Editing a minibinder against a putative Tetrahymena topoisomerase

The starting design is a helical minibinder of 91 residues, set against a putative DNA topoisomerase from Tetrahymena thermophila, or possibly one domain of it. However plausible they seem, all the structures and binding effects here are computed, not measured.

Target: MKQQIKYYHQLEEFQNSSLQSHQVLHIDLSENEISDQGVLVLGSALENCTNLSNLTLCLVVNQIGDQGASALGFSLANCTNLSNLTLDFRGNEIGDQGALVLGFTLANCTNLSKLELYLGENQIHQSQQLKVKSKCLKSKRLVTFEICFY

Starting binder: MEEVDDELHAINQNALKIARRSGDPELKAAARRTFDEVGRLLPDLHEAAKRLPPGSPELREFARRVAEEAEELARELQRKARAAERREARQ

Backbone model:
């Protein structure tokens, strides 16, 4: 049986959905003026998605900084069934520290085997990009990962 | 290749600035489209740089075509920005 993909374009709609029913999610909150506080709400809802295995999360052109990026990483690490993650943060306000914590937390996801992480057009210095990648290289669980800083 | 990479990022930073700050819906939408289109070109440029020998004619030609496409997008966004300024001035 083919798993049904659930699509959301509004945080409130996702937040109020049947969270435990989701196995494959596509959430696009691009240009929704999402702040660090909005990401905390999103992360809390994702933690309640206890059956979630595949997530595509698009947060392009929002107002997310280090705190939001870090908080989301910790929330996703609590999604113990998550195996495939695409996370698009392009055009936000994430700095070096947020990116490093994000790399660390995603490397500690227990079942995550595939990661695509897009961090282009943030505030991450080129000198720090290798450090972020190295956090994921230490994971024994990731089979494939791609972190794009452009 | 490095010059083209810098140019694409500069175009995207300008588009991002407009997408965040403009009160004109048409200009905001145009800026977001430019950001997405140039954002699509960046991975293509970097993937070509992995496949092709550094300094090769093939890489230079690919980079040149990428730059031309990005510059056209930037010119279109500039035209829309000027049109939005004229609309605001009449208000």
């Amino acid at each position: 049986m083919k798993q049904q993909i659930k699509y959301y374009h509004q945080l409130e709609e996702f937040q109020n959905s049947s969270l435990q029913s989701h196995q494959v999610l596509h959430i696009d909150l691009s240009e929704n003026e999402i702040s660090d506080q909005g990401v905390l709400v999103l992360g809390s809802a994702l933690e309640n998605c206890t059956n979630l295995s595949n997530l595509t999360l698009c947060l392009v052109v929002n107002q997310i900084g280090d705190q939001g990026a870090s908080a989301l990483g910790f929330s996703l690490a609590n999604c113990t069934n998550l195996s495939n993650l695409t996370l698009d943060f392009r055009g936000n306000e994430i700095g070096d520290q947020g990116a490093l914590v994000l790399g660390f937390t995603l490397a500690n996801c227990t079942n995550l085997s595939k990661l695509e992480l897009y961090l282009g057009e943030n505030q991450i210095h080129q000198s720090q990009q290798l450090k972020v990648k190295s956090k994921c290289l230490k994971s024994k669980r990731l089979v494939t990962f791609e972190i794009c800083f452009y | 290749m490095e010059e083209v990479d810098d140019e694409l990022h500069a175009i995207n930073q300008n588009a991002l600035k407009i997408a965040r700050r403009s009160g004109d819906p048409e200009l905001k939408a145009a800026a977001r489209r430019t950001f997405d289109e140039v954002g699509r070109l960046l991975p293509d440029l970097h993937e070509a740089a992995k496949r092709l020998p550094p300094g090769s004619p093939e890489l230079r030609e690919f980079a040149r075509r990428v730059a031309e496409e990005a510059e056209e997008l930037a010119r279109e966004l500039q035209r829309k920005a000027r049109a939005a300024e004229r609309r605001e001035a009449r208000q």

The binder lays its first two helices across the target's loops. From helix 1, H9, N12 and Q13 meet target E121, L16 rests on V61 and G91, and R20 hydrogen-bonds to loop backbone. From helix 2, R32 pairs with target E31, F35 lies among V60, V61, R90 and E121, and L42, P43 and H46 gather around Y150. Each mutant is made from the best design so far, called the template, and compared with it.

Q: Binder L16 and F35 both touch the patch around target V61. Is L16→F/F35→Y expected to increase affinity?

A: No; little change is expected, and the template stays. F16 spreads over target V60, V61, R90, G91 and E121, and Y35 hydrogen-bonds to E31. Binder H9 and Q13 lose their hydrogen bonds to E121, so gains and losses may cancel.

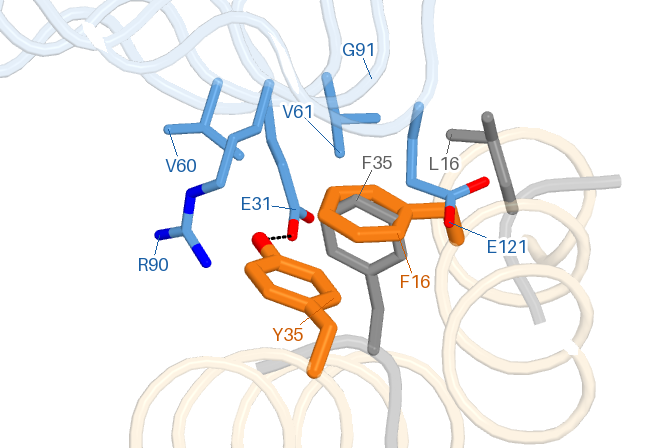
L16→F/F35→Y near target E31, V60, V61, R90, G91 and E121, with old side chains gray, new ones orange and target residues blue. In every panel, a dashed line is a polar contact in that particular model; the discussion ignores those that don't recur across predictions.

Q: Binder R20 hydrogen-bonds to the backbone of target N62 and G91, and L42 leans on target Y150. What happens to binding in the R20→Q/L42→D mutant?

A: It likely goes down sharply. No reliable placement emerges. Glutamine may fall short of the loop, and aspartate may suit an aromatic neighbour poorly, but their effects cannot be separated.

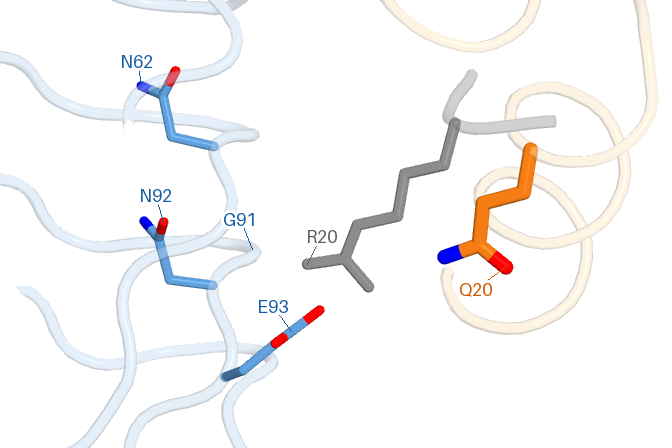
R20→Q laid onto the template's pose, near target N62, G91, N92 and E93.

Q: Binder Q13 hydrogen-bonds to target E121, and H46 touches target Y150. Is binding impaired by Q13→E/H46→Y?

A: Yes, it is predicted to be badly impaired, and the binder's position becomes uncertain. E13 could repel target E121, while the larger tyrosine could crowd Y150.

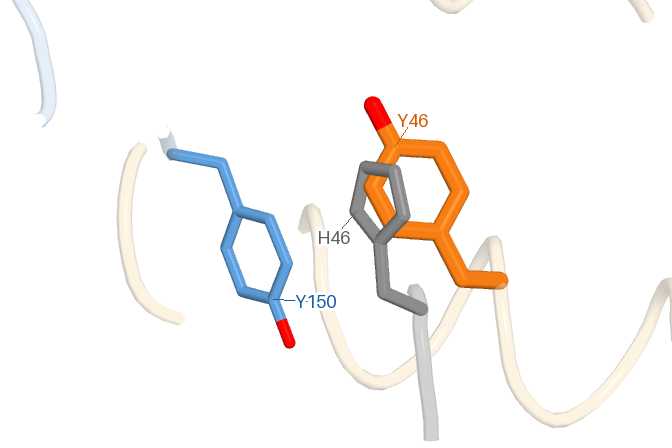
H46→Y beside target Y150.

Q: Binder Q13 and R20 hydrogen-bond to target E121 and loop backbone, respectively. If Q13→Y/R20→L were the only difference from the template, would binding remain the same?

A: No, it would be expected to fall steeply. The mutant has no dependable docking arrangement. Leucine's side chain cannot donate hydrogen bonds and tyrosine may not fit glutamine's place; either could be responsible.

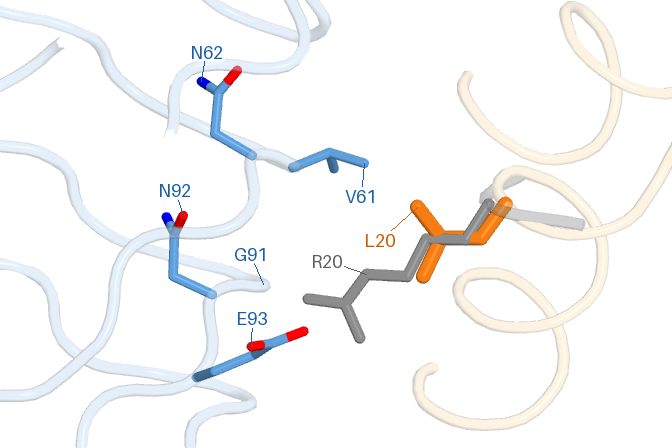
R20→L laid onto the template's pose, near target V61, N62, G91, N92 and E93.

Q: Please excuse the basic question, but with binder L16 and F35 covering target V61 and its neighbours, what does L16→E/F35→L do to affinity?

A: It greatly reduces predicted affinity, leaving no trustworthy pose. A charge beside the target's valines and the loss of a broad ring probably leave this patch poorly matched.

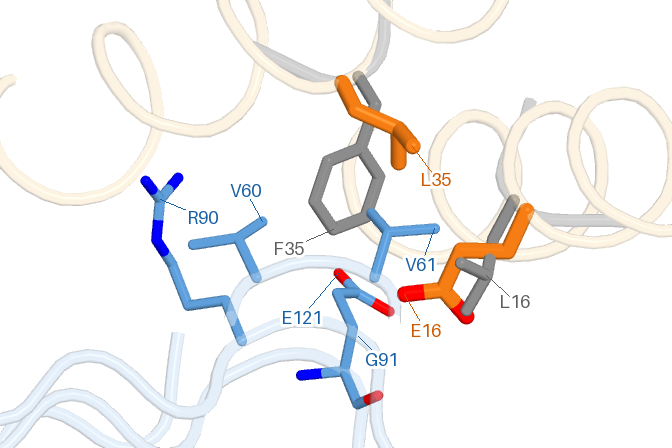
L16→E/F35→L laid onto the template's pose, near target V60, V61, R90, G91 and E121.

Q: Binder A19, in helix 1, and R86, in helix 3, make no steady target contact. Is A19→L/R86→E expected to increase affinity?

A: Yes, an increase is expected, and this becomes the template. L19 reaches target V61, while E86 stays off the interface. Binder N12 gains a hydrogen bond to target E121, and R20 loses its bond to N62. Extra hydrophobic cover plausibly helps, though neither edit is tested alone.

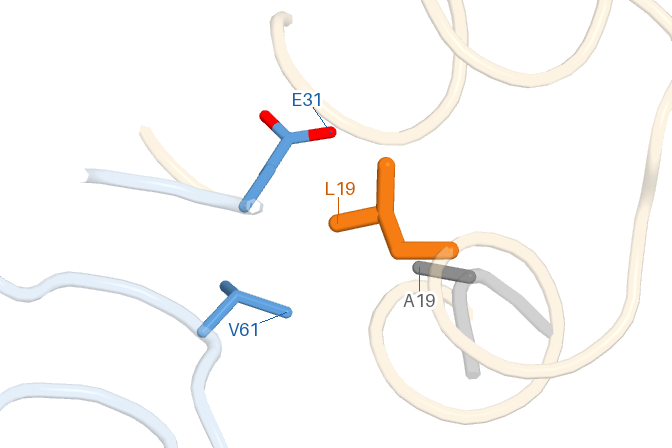
A19→L beside target E31 and V61.

Q: Binder V66 and E76 sit in helix 3, with no lasting target contact. What happens to binding in the V66→S/E76→D mutant?

A: It likely goes up, and both edits carry forward. Neither new residue engages the target. Elsewhere, binder P43 meets target C148, and R32 nears the like-charged target R90. These shifts do not clearly explain the gain.

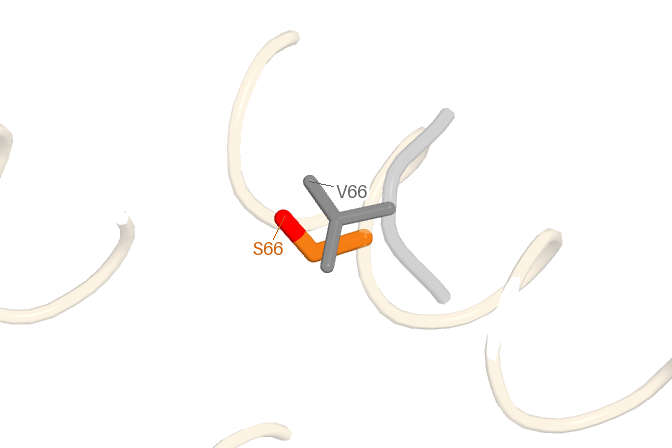
V66→S, with no target residue close enough to draw.

Q: Binder P43, in helix 2, rests against target C148 and Y150. Is binding impaired by P43→A?

A: Not at all; predicted binding is enhanced, and the edit joins the template. A43 only grazes those residues, so added contact seems an unlikely cause. Proline disrupts helical hydrogen bonding, and replacing it may steady helix 2.

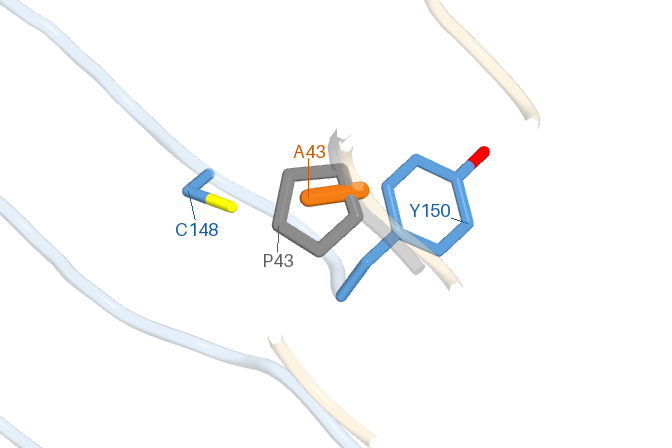
P43→A beside target C148 and Y150.

Q: Binder G39, in helix 2, just brushes target Y150, and R60, in helix 3, has no steady target partner. If G39→R/R60→Q were the only difference from the template, would binding remain the same?

A: No, it would be expected to increase, and both edits are kept. R39 lies against target R90, Y118 and Y150 and hydrogen-bonds to Y150's backbone; Q60 stays clear. Binder H9, L42 and A43 gain contact with Y150, while H46 loses a hydrogen bond to it. Filling the space beside glycine may outweigh repulsion from R90, although Q60 could also contribute.

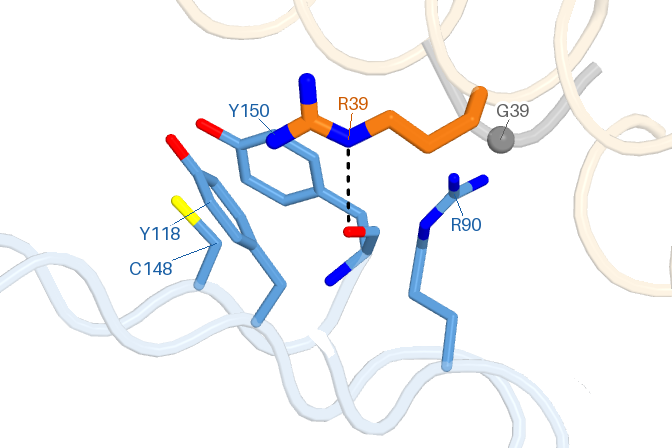
G39→R among target R90, Y118, C148 and Y150.

Q: Forgive another basic question, but with binder R39 touching target R90, Y118 and Y150, what does R39→E do to affinity?

A: It reduces computed affinity sharply. E39 forms a salt bridge with target R90, but gives up the tyrosine contacts and sits near the negative E121. Binder D36 also loses its salt bridge to R90. Arginine's reach and packing apparently matter more than the new charge pair.

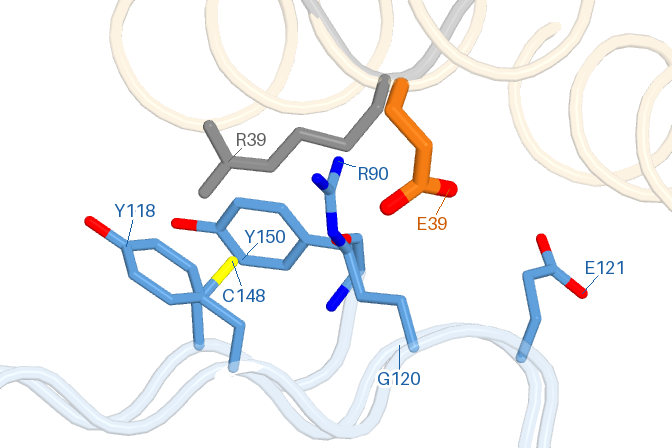
R39→E near target R90, Y118, E121 and Y150.

Q: In the template, R39 spans target R90, Y118 and Y150, and A43 touches Y150. Is R39→E/A43→I expected to increase affinity?

A: No; a decrease is expected. E39 contacts target R90, while I43 covers C148 and Y150. The drop is milder than with R39→E alone, suggesting that isoleucine's packing partly compensates.

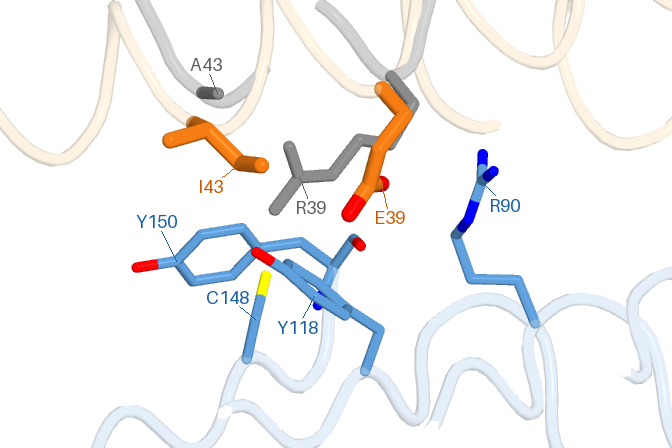
R39→E/A43→I near target R90, Y118, C148 and Y150.

Q: Binder R20 now hydrogen-bonds to the backbone of target G91 and N92, and F35 sits among target V60, V61, R90 and E121. What happens to binding in the R20→A/F35→M mutant?

A: It likely drops a long way, with no convincing placement. Alanine cannot replace arginine's hydrogen bonds, and flexible methionine may be a poor substitute for a ring. Either loss could dominate.

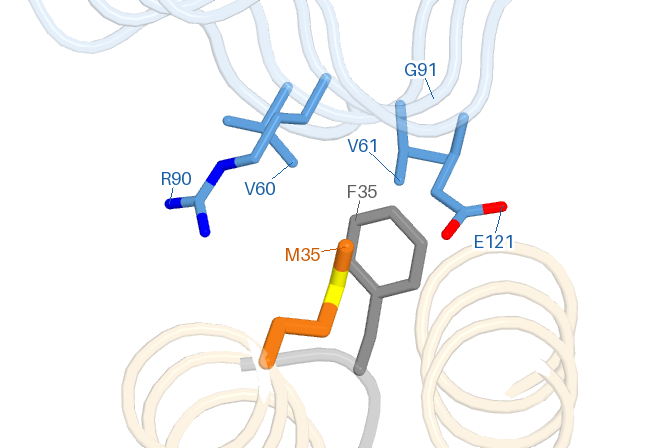
F35→M near target V60, V61, R90, G91 and E121.

Q: Binder R32 forms a salt bridge with target E31, touches V60 and lies near the positive R90. Is binding impaired by R32→M?

A: Yes, modelled binding is severely impaired. M32 still touches E31 and V60 but cannot pair charges. Binder F35 also loses contact with target V61, and R39 its hydrogen bond to Y150. This lone edit suggests that the salt bridge is worth more than relief from R90's repulsion.

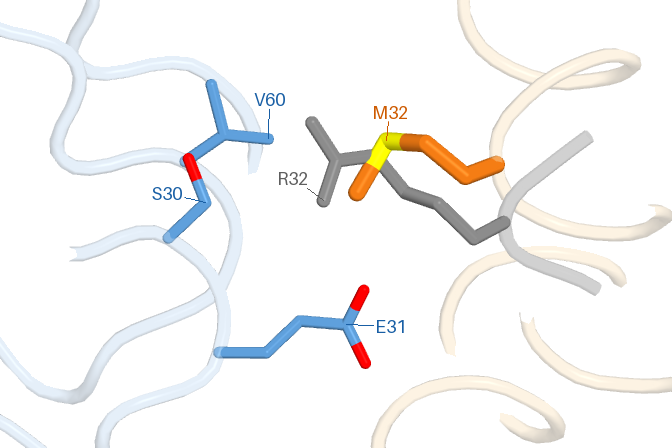
R32→M beside target S30, E31 and V60.

Q: Binder L16 touches target V61 and G91, and R20 holds the backbone of G91 and N92. With L16→S/R20→N as the only difference from the template, would binding remain the same?

A: No, it is predicted to decrease greatly, and how the mutant sits is unclear. Serine probably offers too little hydrophobic surface, and asparagine may be too short to reach the loop.

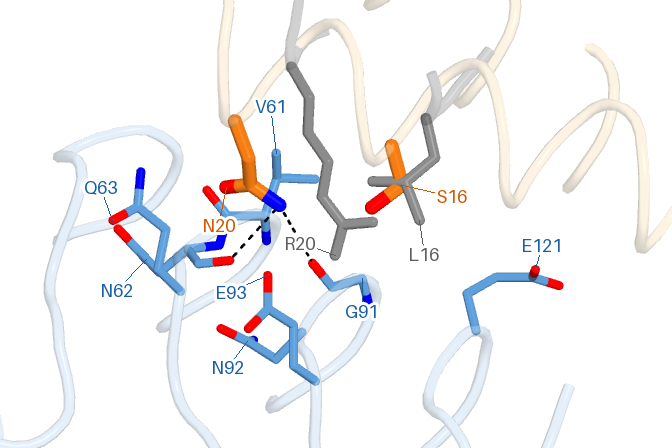
L16→S/R20→N near target V61, N62, G91, N92 and E121.

Q: Pardon the simple question, but with binder L16 on target V61 and G91, and F35 on V60, V61, R90 and E121, what does L16→I/F35→L do to affinity?

A: It greatly reduces predicted affinity. I16 touches target V61 and E121, while L35 loses the ring's packing and makes only a hydrogen bond from its backbone to R90. Binder R39 loses its bond to target Y150. Hydrophobicity seems insufficient without suitable size and shape, though neither edit is isolated.

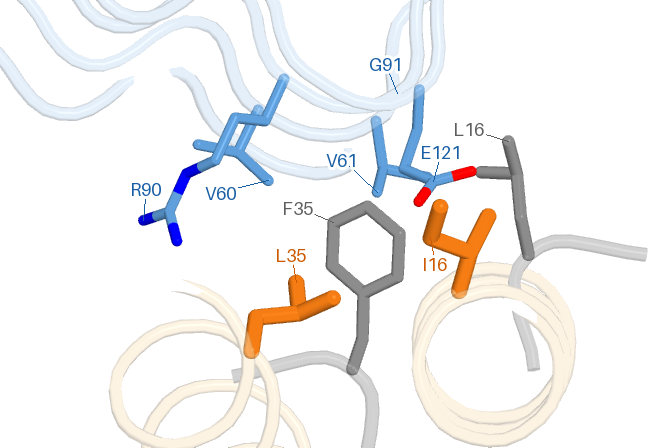
L16→I/F35→L near target V60, V61, R90, G91 and E121.

The best design carries A19→L/G39→R/P43→A/R60→Q/V66→S/E76→D/R86→E. It is predicted to bind far better than the start, with a confidently modelled interface.

Final binder: MEEVDDELHAINQNALKILRRSGDPELKAAARRTFDEVRRLLADLHEAAKRLPPGSPELQEFARRSAEEAEELARDLQRKARAAEEREARQ

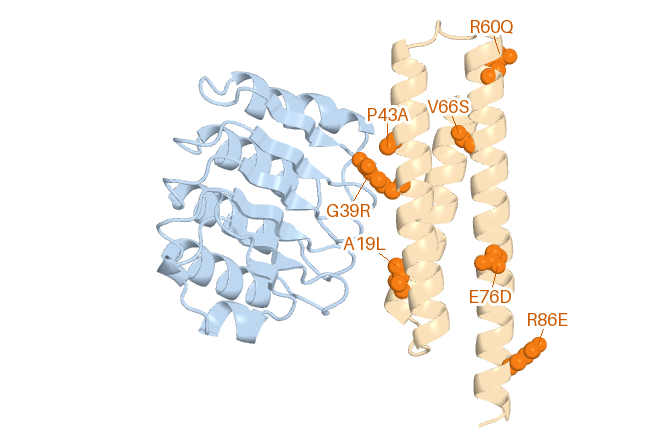
The final complex, with the target pale blue, the binder pale orange and side chains that differ from the start as orange spheres.

The predictions favor hydrophobic cover around target V60 and V61, from leucines at binder positions 16 and 19 and an aromatic ring at 35. Around this patch they favor long, positive side chains: binder R32 for target E31, R39 for Y118 and Y150, and probably R20 for the G91 and N92 backbone, though R20 is never edited alone. Binder H9, N12 and Q13 give target E121 polar partners, D36 pairs with target R90, and L42, H46 and a helix-friendly residue at 43 surround target Y150.

They disfavor proline at binder position 43, glutamate at 39 and losing the charge at 32. Paired edits also argue, less directly, against acids at 13, 16 or 42, a shorter side chain at 20, and removing the ring at 35.